# Designing a minibinder for a Gemmatimonadaceae LEA-2 protein

The target is the late embryogenesis abundant protein LEA-2 subgroup domain-containing protein from a Gemmatimonadaceae bacterium.

Target sequence: MLSILPLAGGCMWRRPAADLPAPVAMTYTVPVTVESRFREDLTLYILHDGMASRLQRIGSSSTTKFVVPAHLIGSMGELALQVEGVGARSGMSGRFSTGRLRVLPGQGVVWTLETRLERSFAQVVPVESMVADTTRR

Starting binder sequence: QRVLREAEREPATDQDLRNIQAFLEGRGPSLEQLRERFERVRLDDLRYFAELIRHVIRQGQYPERAAELLRMLEEMVREREREARAAQ

Backbone model:
């Protein structure tokens, strides 16, 4: 049996300087609104391609709006959102998730967290519907 | 030659996205090679590709090649939708 170890391991800088964008024509971002009626703060994660990334804190009884950057969206437009309680004294047991969503360019996610988390629901909606109603009533 | 039934079609893969990007950049597979591959791809994934290309067009990148690819994708989606209605 022949073993040959490659000796010239190289760190290759694949990325150009930060101010020179590569043409990434098929990437997009996903706006998200989390409407929480839950009574405790939560830590929000995104699940994508088998990985979990911490995004931010969701305040109790709050509405939080943010944008998911392209690198956290799965290769075929798939993602899931997940929350868990903050700290050891949380009344929340375990983790709660939207399950897998497919989000196209031009769409976003509205996740409504209810006081009883099992009644919560997520919707994939056109981005136009997410910004249009701030001027009503 | 043979028209596949939808149950015989495959999920898209990351290689399909890389091939689309290469086509937009003026390299990699031809439009006809993409068509041959896309005949084997599931309808839902072709719809996704069409939305990606509409996004590319909105960004103003690769306007000629993106328009060619979108026309092909839209025709293929329409053909699949006609087949699905006929098969009931």
């Amino acid at each position: 049996m022949l073993s040959i170890l490659p000796l010239a391991g190289g760190c290759m800088w694949r990325r150009p300087a930060a101010d020179l964008p590569a043409p990434v024509a098929m990437t997009y971002t996903v706006p998200v609104t989390v409407e929480s009626r839950f009574r405790e703060d939560l830590t929000l994660y995104i699940l994508h391609d088998g990985m979990a990334s911490r995004l931010q804190r969701i305040g109790s009884s709050s509405t939080t709006k943010f944008v998911v950057p392209a690198h956290l969206i799965g290769s075929m437009g798939e993602l899931a959102l997940q929350v868990e309680g903050v700290g050891a004294r949380s009344g929340m047991s375990g983790r709660f998730s939207t399950g897998r969503l497919r989000v196209l360019p031009g769409q976003g996610v509205v996740w409504t967290l209810e006081t009883r988390l099992e009644r919560s629901f997520a919707q994939v909606v056109p981005v136009e519907s997410m910004v249009a109603d701030t001027t009503r009533r | 030659q043979r028209v596949l039934r939808e149950a015989e079609r495959e999920p898209a893969t990351d290689q399909d996205l890389r091939n689309i990007q290469a086509f937009l950049e003026g390299r990699g597979p031809s439009l006809e090679q993409l068509r041959e591959r896309f005949e084997r791809v599931r309808l839902d994934d072709l719809r996704y590709f069409a939305e990606l290309i509409r996004h590319v067009i909105r960004q103003g990148q690769y306007p000629e090649r993106a328009a060619e690819l979108l026309r092909m994708l839209e025709e293929m989606v329409r053909e699949r939708e006609r087949e699905a209605r006929a098969a009931q």

All structures and effects on binding described here come from computer predictions of the complex, not from measurements.

## Around target A25, M26 and P105

The first mutant is I20→W, in helix 1 of the binder, where isoleucine packs against target M26. The mutation is predicted to be harmful. Tryptophan finds no stable partner, and binder V56 and Y62 both lose target A25, which suggests that the large ring disturbs the packing around it. The starting design remains the parent sequence, the best so far and the basis for the next mutant.

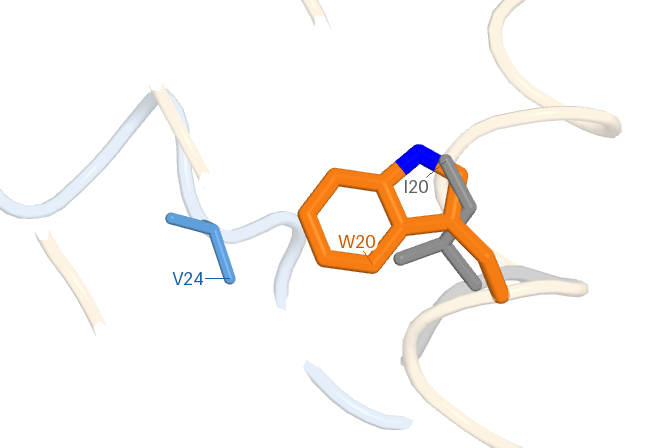
I20→W near target V24, with the old side chain in gray, the new one in orange and the target in blue. Throughout, dashed lines are the polar contacts of just the one model drawn; the text counts only contacts that most of the models share.

Q61→Y changes a binder loop residue that only grazes target P23 and A25. The prediction is that this is very harmful, with no reliable binding pose. A rigid ring may fit poorly where flexible glutamine sat, but such faint contacts do little to explain the result.

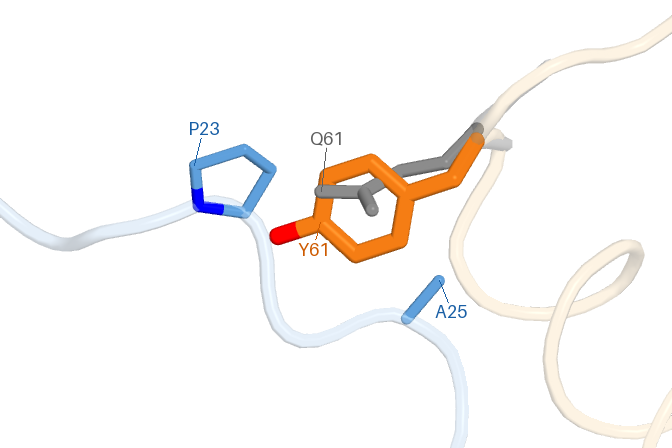
Q61→Y with target P23 and A25.

In binder helix 3, E51→R replaces a glutamate lying at the fringe of target L104 and P105. This is predicted to be strongly harmful, and the binder can no longer be placed with confidence. Arginine is longer and oppositely charged, though the contacts do not reveal whether either property matters.

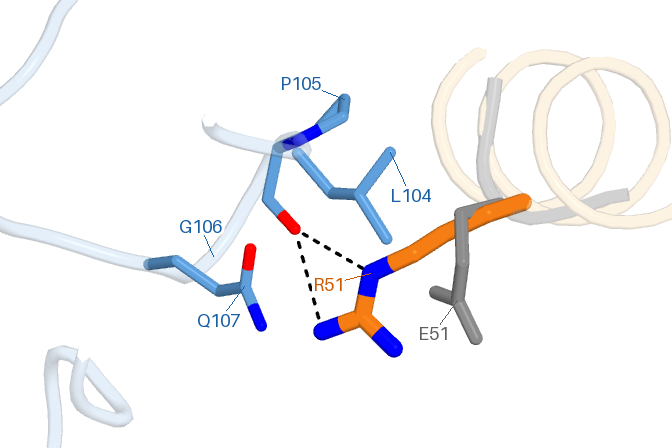
E51→R beside target L104, P105, G106 and Q107.

Back in helix 1, L24→Y alters a leucine that rests on target M26. The mutant comes out as harmful in the prediction. Tyrosine packs on target A25 instead, while binder Y62 loses its hold on that residue, so the new ring may displace an existing contact.

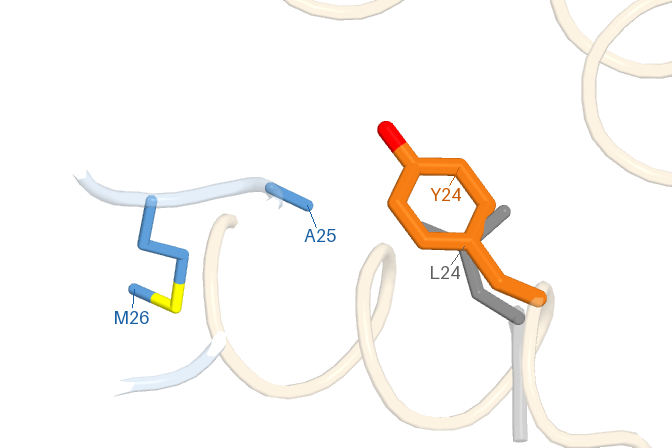
L24→Y with target A25 and M26.

## Helix 3 and the patch around target M76 and R102

D45→R changes the binder aspartate that forms a salt bridge with target R102. A very harmful effect is predicted, and no dependable pose emerges. The likely reason is that a long, positive side chain now faces another positive charge. This mutant alone cannot separate that repulsion from the loss of the bridge.

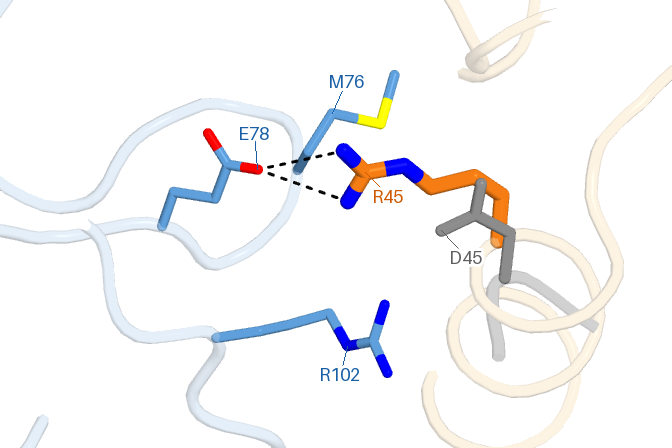
D45→R with target M76, E78 and R102.

E51→D shortens the binder glutamate that brushes target L104 and P105. It is predicted to be severely harmful, again without a credible pose. Aspartate keeps the negative charge, so charge alone cannot account for both mutants at this position. Glutamate's length and greater tendency to form a helix may matter, but the contacts leave this open.

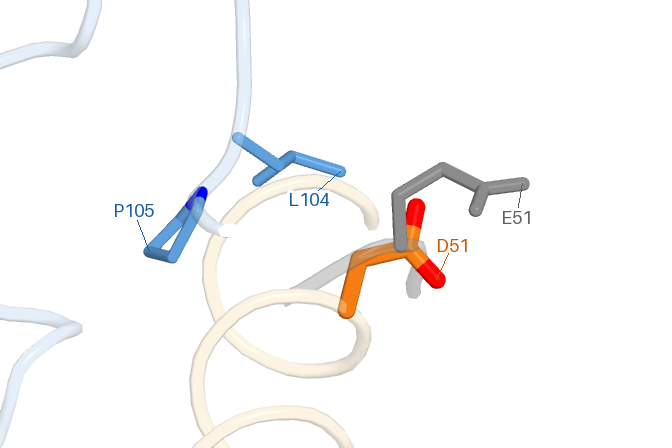
E51→D beside target L104 and P105.

Across the binder in helix 1, L17→F replaces a leucine packed against target M26 and M76. The model finds this very harmful and cannot settle on a pose. Both side chains are hydrophobic, so shape is the more plausible problem: a broad, flat ring may not fit beside the two methionines.

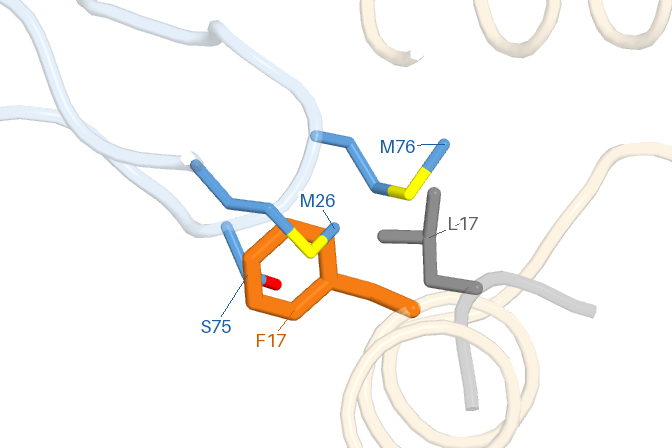
L17→F with target M26, S75 and M76.

Y48→I changes a well-connected residue in helix 3. The binder tyrosine packs on target M76, G77, R102 and L104, and forms hydrogen bonds with target Y28 and the backbone of G77. The mutation is predicted to be helpful, and the mutant becomes the parent sequence.

Isoleucine keeps the packing on target M76, R102 and L104 but gives up both hydrogen bonds. Binder D45 also trades its salt bridge for packing on target M76. A compact hydrophobic side chain may let the helix sit better on this patch, and those polar bonds appear to be dispensable.

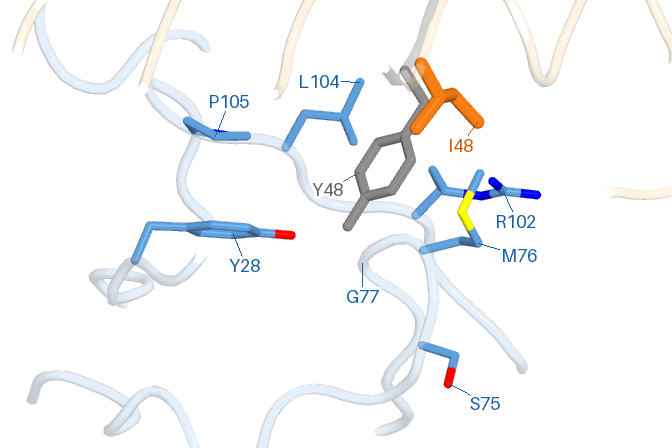
Y48→I among target Y28, M76, G77, R102 and L104.

Further along helix 3, H55→A trims a histidine that packs on target Y28 and P105 and hydrogen bonds to the backbone of target T27. The predicted effect is strongly harmful, leaving no trustworthy pose. A methyl group can neither make that bond nor fill the space of the ring, and either loss could be responsible.

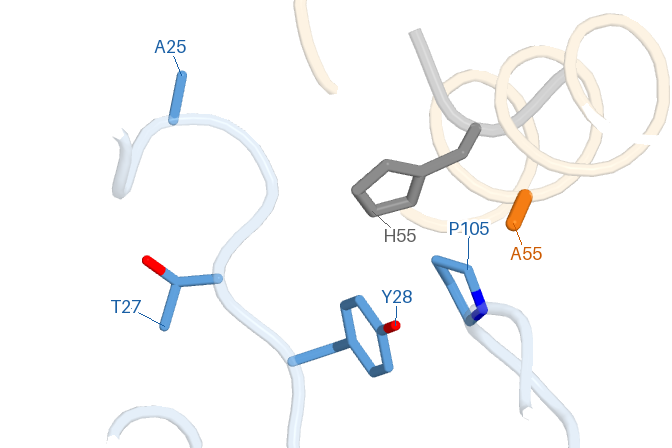
H55→A with target A25, T27, Y28 and P105.

## Along the target loop from L20 to M26

R18→K alters a helix 1 arginine that has no consistent contact with the target. This mutation is predicted to be helpful and joins I48 in the parent sequence. Lysine packs on target L20, and binder L17 makes a contact with target M26 that the preceding parent sequence lacks. The charge is unchanged, so the benefit may come from a slimmer side chain that can lay its hydrocarbon stem against the leucine.

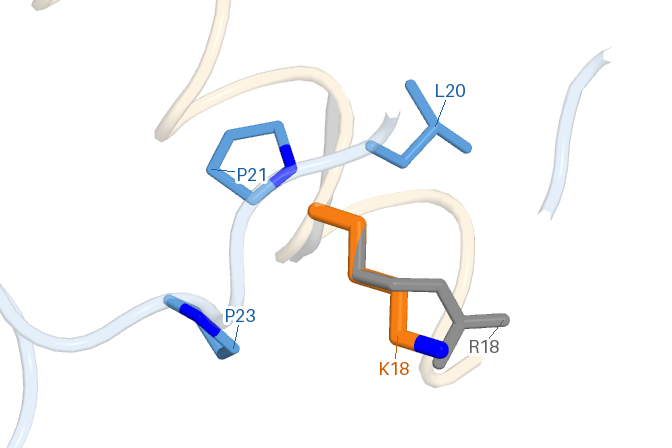
R18→K near target L20, P21 and P23.

Q21→N shortens a binder glutamine that packs along target P21, A22 and P23 and hydrogen bonds to the backbone of target V24 and A25. In the prediction, the change is very harmful. The binder shifts, and asparagine keeps only the contact with target P23. The amide is still present, but with one carbon fewer it probably cannot reach the backbone.

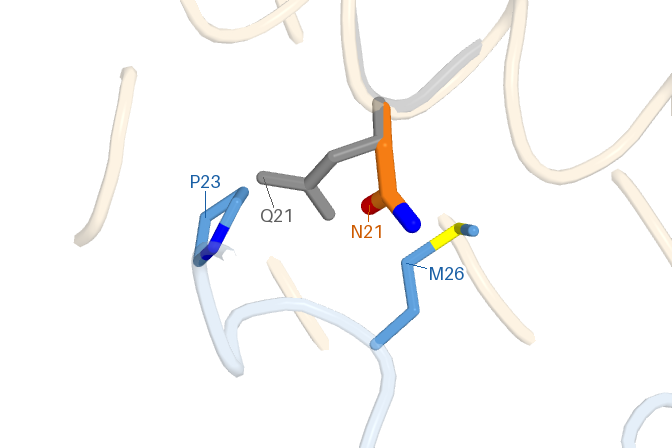
Q21→N with target P23 and M26.

In helix 3, L52→W enlarges a leucine that sits against target M26, Y28 and P105. The result is predicted to be severely harmful, with no convincing placement of the binder. The leucine already has several neighbors, so there is probably too little room for a double ring.

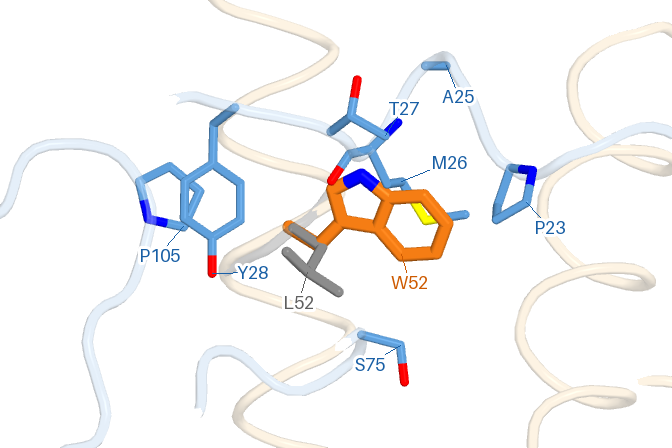
L52→W amid target residues including M26, Y28, S75 and P105.

L17→P changes the helix 1 leucine, which now touches target P23, M26, S75 and M76. The model rates it as helpful, so the parent sequence now carries P17, K18 and I48. Proline keeps all of these partners except M26, and the gain comes even though binder R42 moves close to the like-charged target R102.

Proline often disrupts helices, but it is better tolerated near their beginnings, where this position lies. Taken with the phenylalanine mutant, the result suggests that a compact side chain suits this spot.

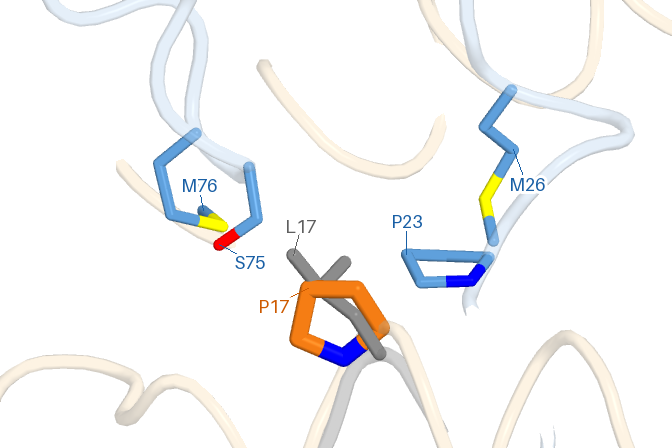
L17→P with target P23, M26, S75 and M76.

## Target P21 and the seating of the helices

E25→D shortens a helix 1 glutamate that packs on target P21. The mutation is predicted to be harmless, with no real gain, and the parent sequence is kept. Aspartate only skims the proline. Binder D14 loses its hydrogen bond to target S75 and binder R27 leaves target P21, while binder Q33 and R37 pick up target M12 and W13, respectively. These changes may roughly cancel.

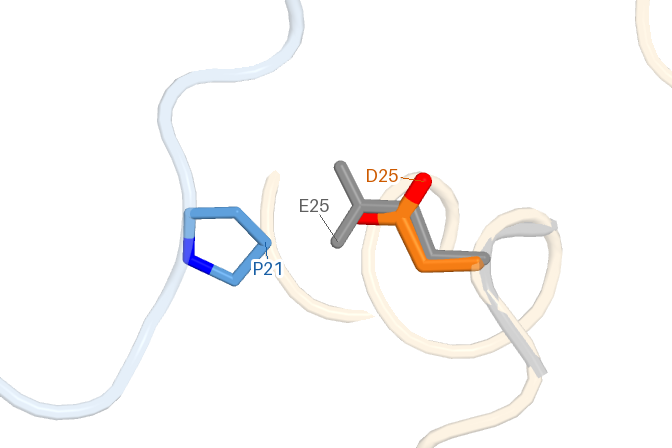
E25→D beside target P21.

A22→V enlarges a binder alanine that also lies against target P21. The prediction is essentially neutral, and this harmless mutation is not carried forward. Valine still touches the proline, but binder E25 and R27 no longer do, so the added bulk seems only to replace its neighbors' contacts.

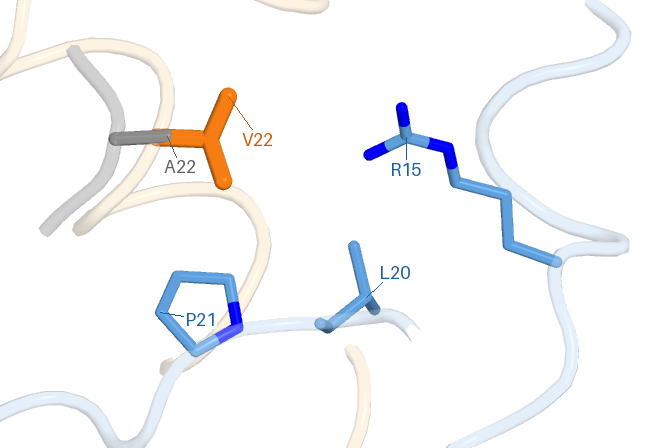
A22→V with target R15, L20 and P21.

E25→I puts a branched hydrophobic residue in place of the binder glutamate next to target P21. It is predicted to be very harmful. Isoleucine makes no lasting contact, and the pose changes. Binder L24 gains target M26, but binder P17, K18 and Q21 lose target P23, L20 and P21, respectively. Since aspartate is tolerated, an acidic or polar residue here may help keep the target loop aligned with the helix.

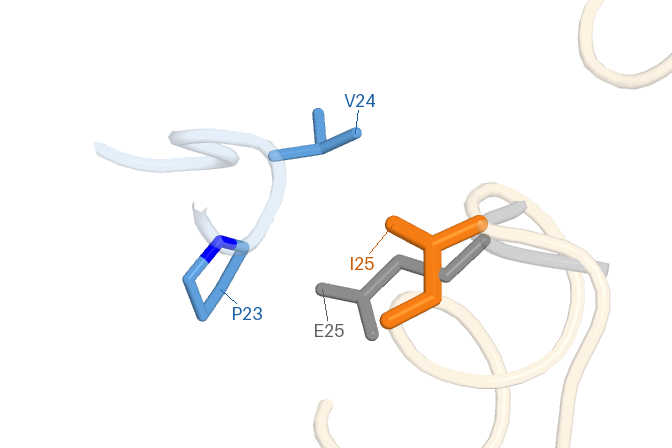
E25→I near target P23 and V24.

Near the start of helix 1, Q15→I replaces a glutamine that has only glancing contact with target A17 and L20. A strongly harmful effect is predicted. Isoleucine finds no steady partner, and the binder moves. Although binder Q21 gains packing on target V24, binder A12 loses target M76, D14 loses its bond to target S75, and P17 loses target P23. The glutamine's slight contacts do not explain so large a change.

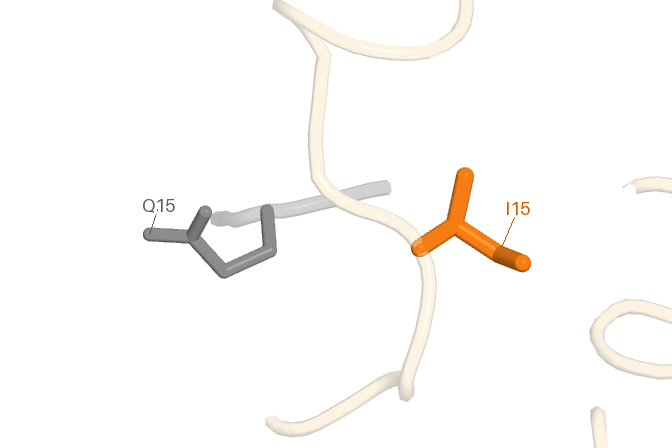
Q15→I, with no target residue close enough to be drawn.

L52→F changes the helix 3 leucine, which in the current parent sequence packs on target M26 and P105. This is predicted to be very harmful. Phenylalanine keeps both partners and adds target Y28 and M76, but the pose shifts. Binder Q21 gains target V24, while binder P17, K18 and Q21 come away from target P23, L20 and P21. As with tryptophan, the ring is probably too bulky, and its extra contacts appear to cost the fit elsewhere.

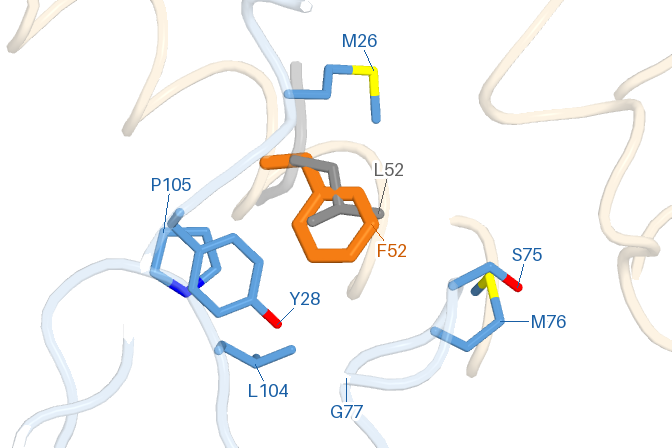
L52→F among target M26, Y28, M76 and P105.

E25→M swaps the binder glutamate on target P21 for an uncharged side chain of similar length. The model predicts a severely harmful effect. Methionine has no stable partner, and binder P17, K18 and Q21 lose the same contacts as in the isoleucine mutant. Methionine is unbranched and favors helices, so the loss of acidic or polar character is the likelier shared cause.

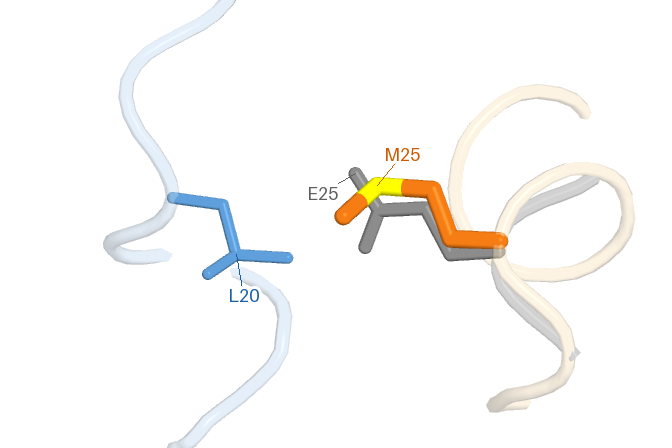
E25→M near target L20.

## What the predictions favor for this target

The best design combines Y48→I, R18→K and L17→P. It is predicted to be a large improvement on the starting binder, and its interface is modelled with confidence.

Best binder sequence: QRVLREAEREPATDQDPKNIQAFLEGRGPSLEQLRERFERVRLDDLRIFAELIRHVIRQGQYPERAAELLRMLEEMVREREREARAAQ

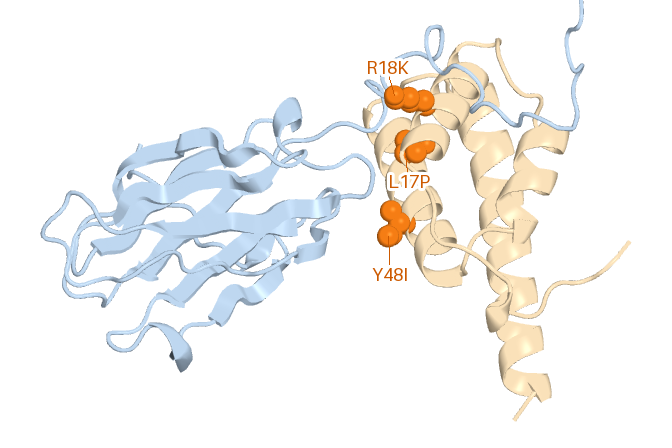
The complete final complex, with the target in pale blue, the binder in pale orange and the side chains that differ from the start as orange spheres.

The site is made mostly of target loops, and the predictions favor modestly sized nonpolar side chains at its center. Binder P17 meets target P23, S75 and M76, while I48 covers target M76, R102 and L104. Binder I20 and L52 rest on target M26, supported by V56 and Y62 at target A25 and by A12 and F49 at target M76.

The favored polar residues are those that reach the target's backbone: glutamine at binder position 21 for target V24 and A25, and histidine at 55 for target T27. At the edges, the predictions prefer lysine at binder position 18, an acidic residue at 25, and the original Q15 and E51. Alanine and valine serve about equally at 22.

The changes to avoid are new aromatic rings at binder positions 17, 20, 24, 52 and 61, shorter side chains at 21, 51 and 55, arginine at 45 or 51, and hydrophobic replacements at 15 or 25. Overall, the predictions reward side chains that keep both helices seated together, even when they make fewer contacts of their own.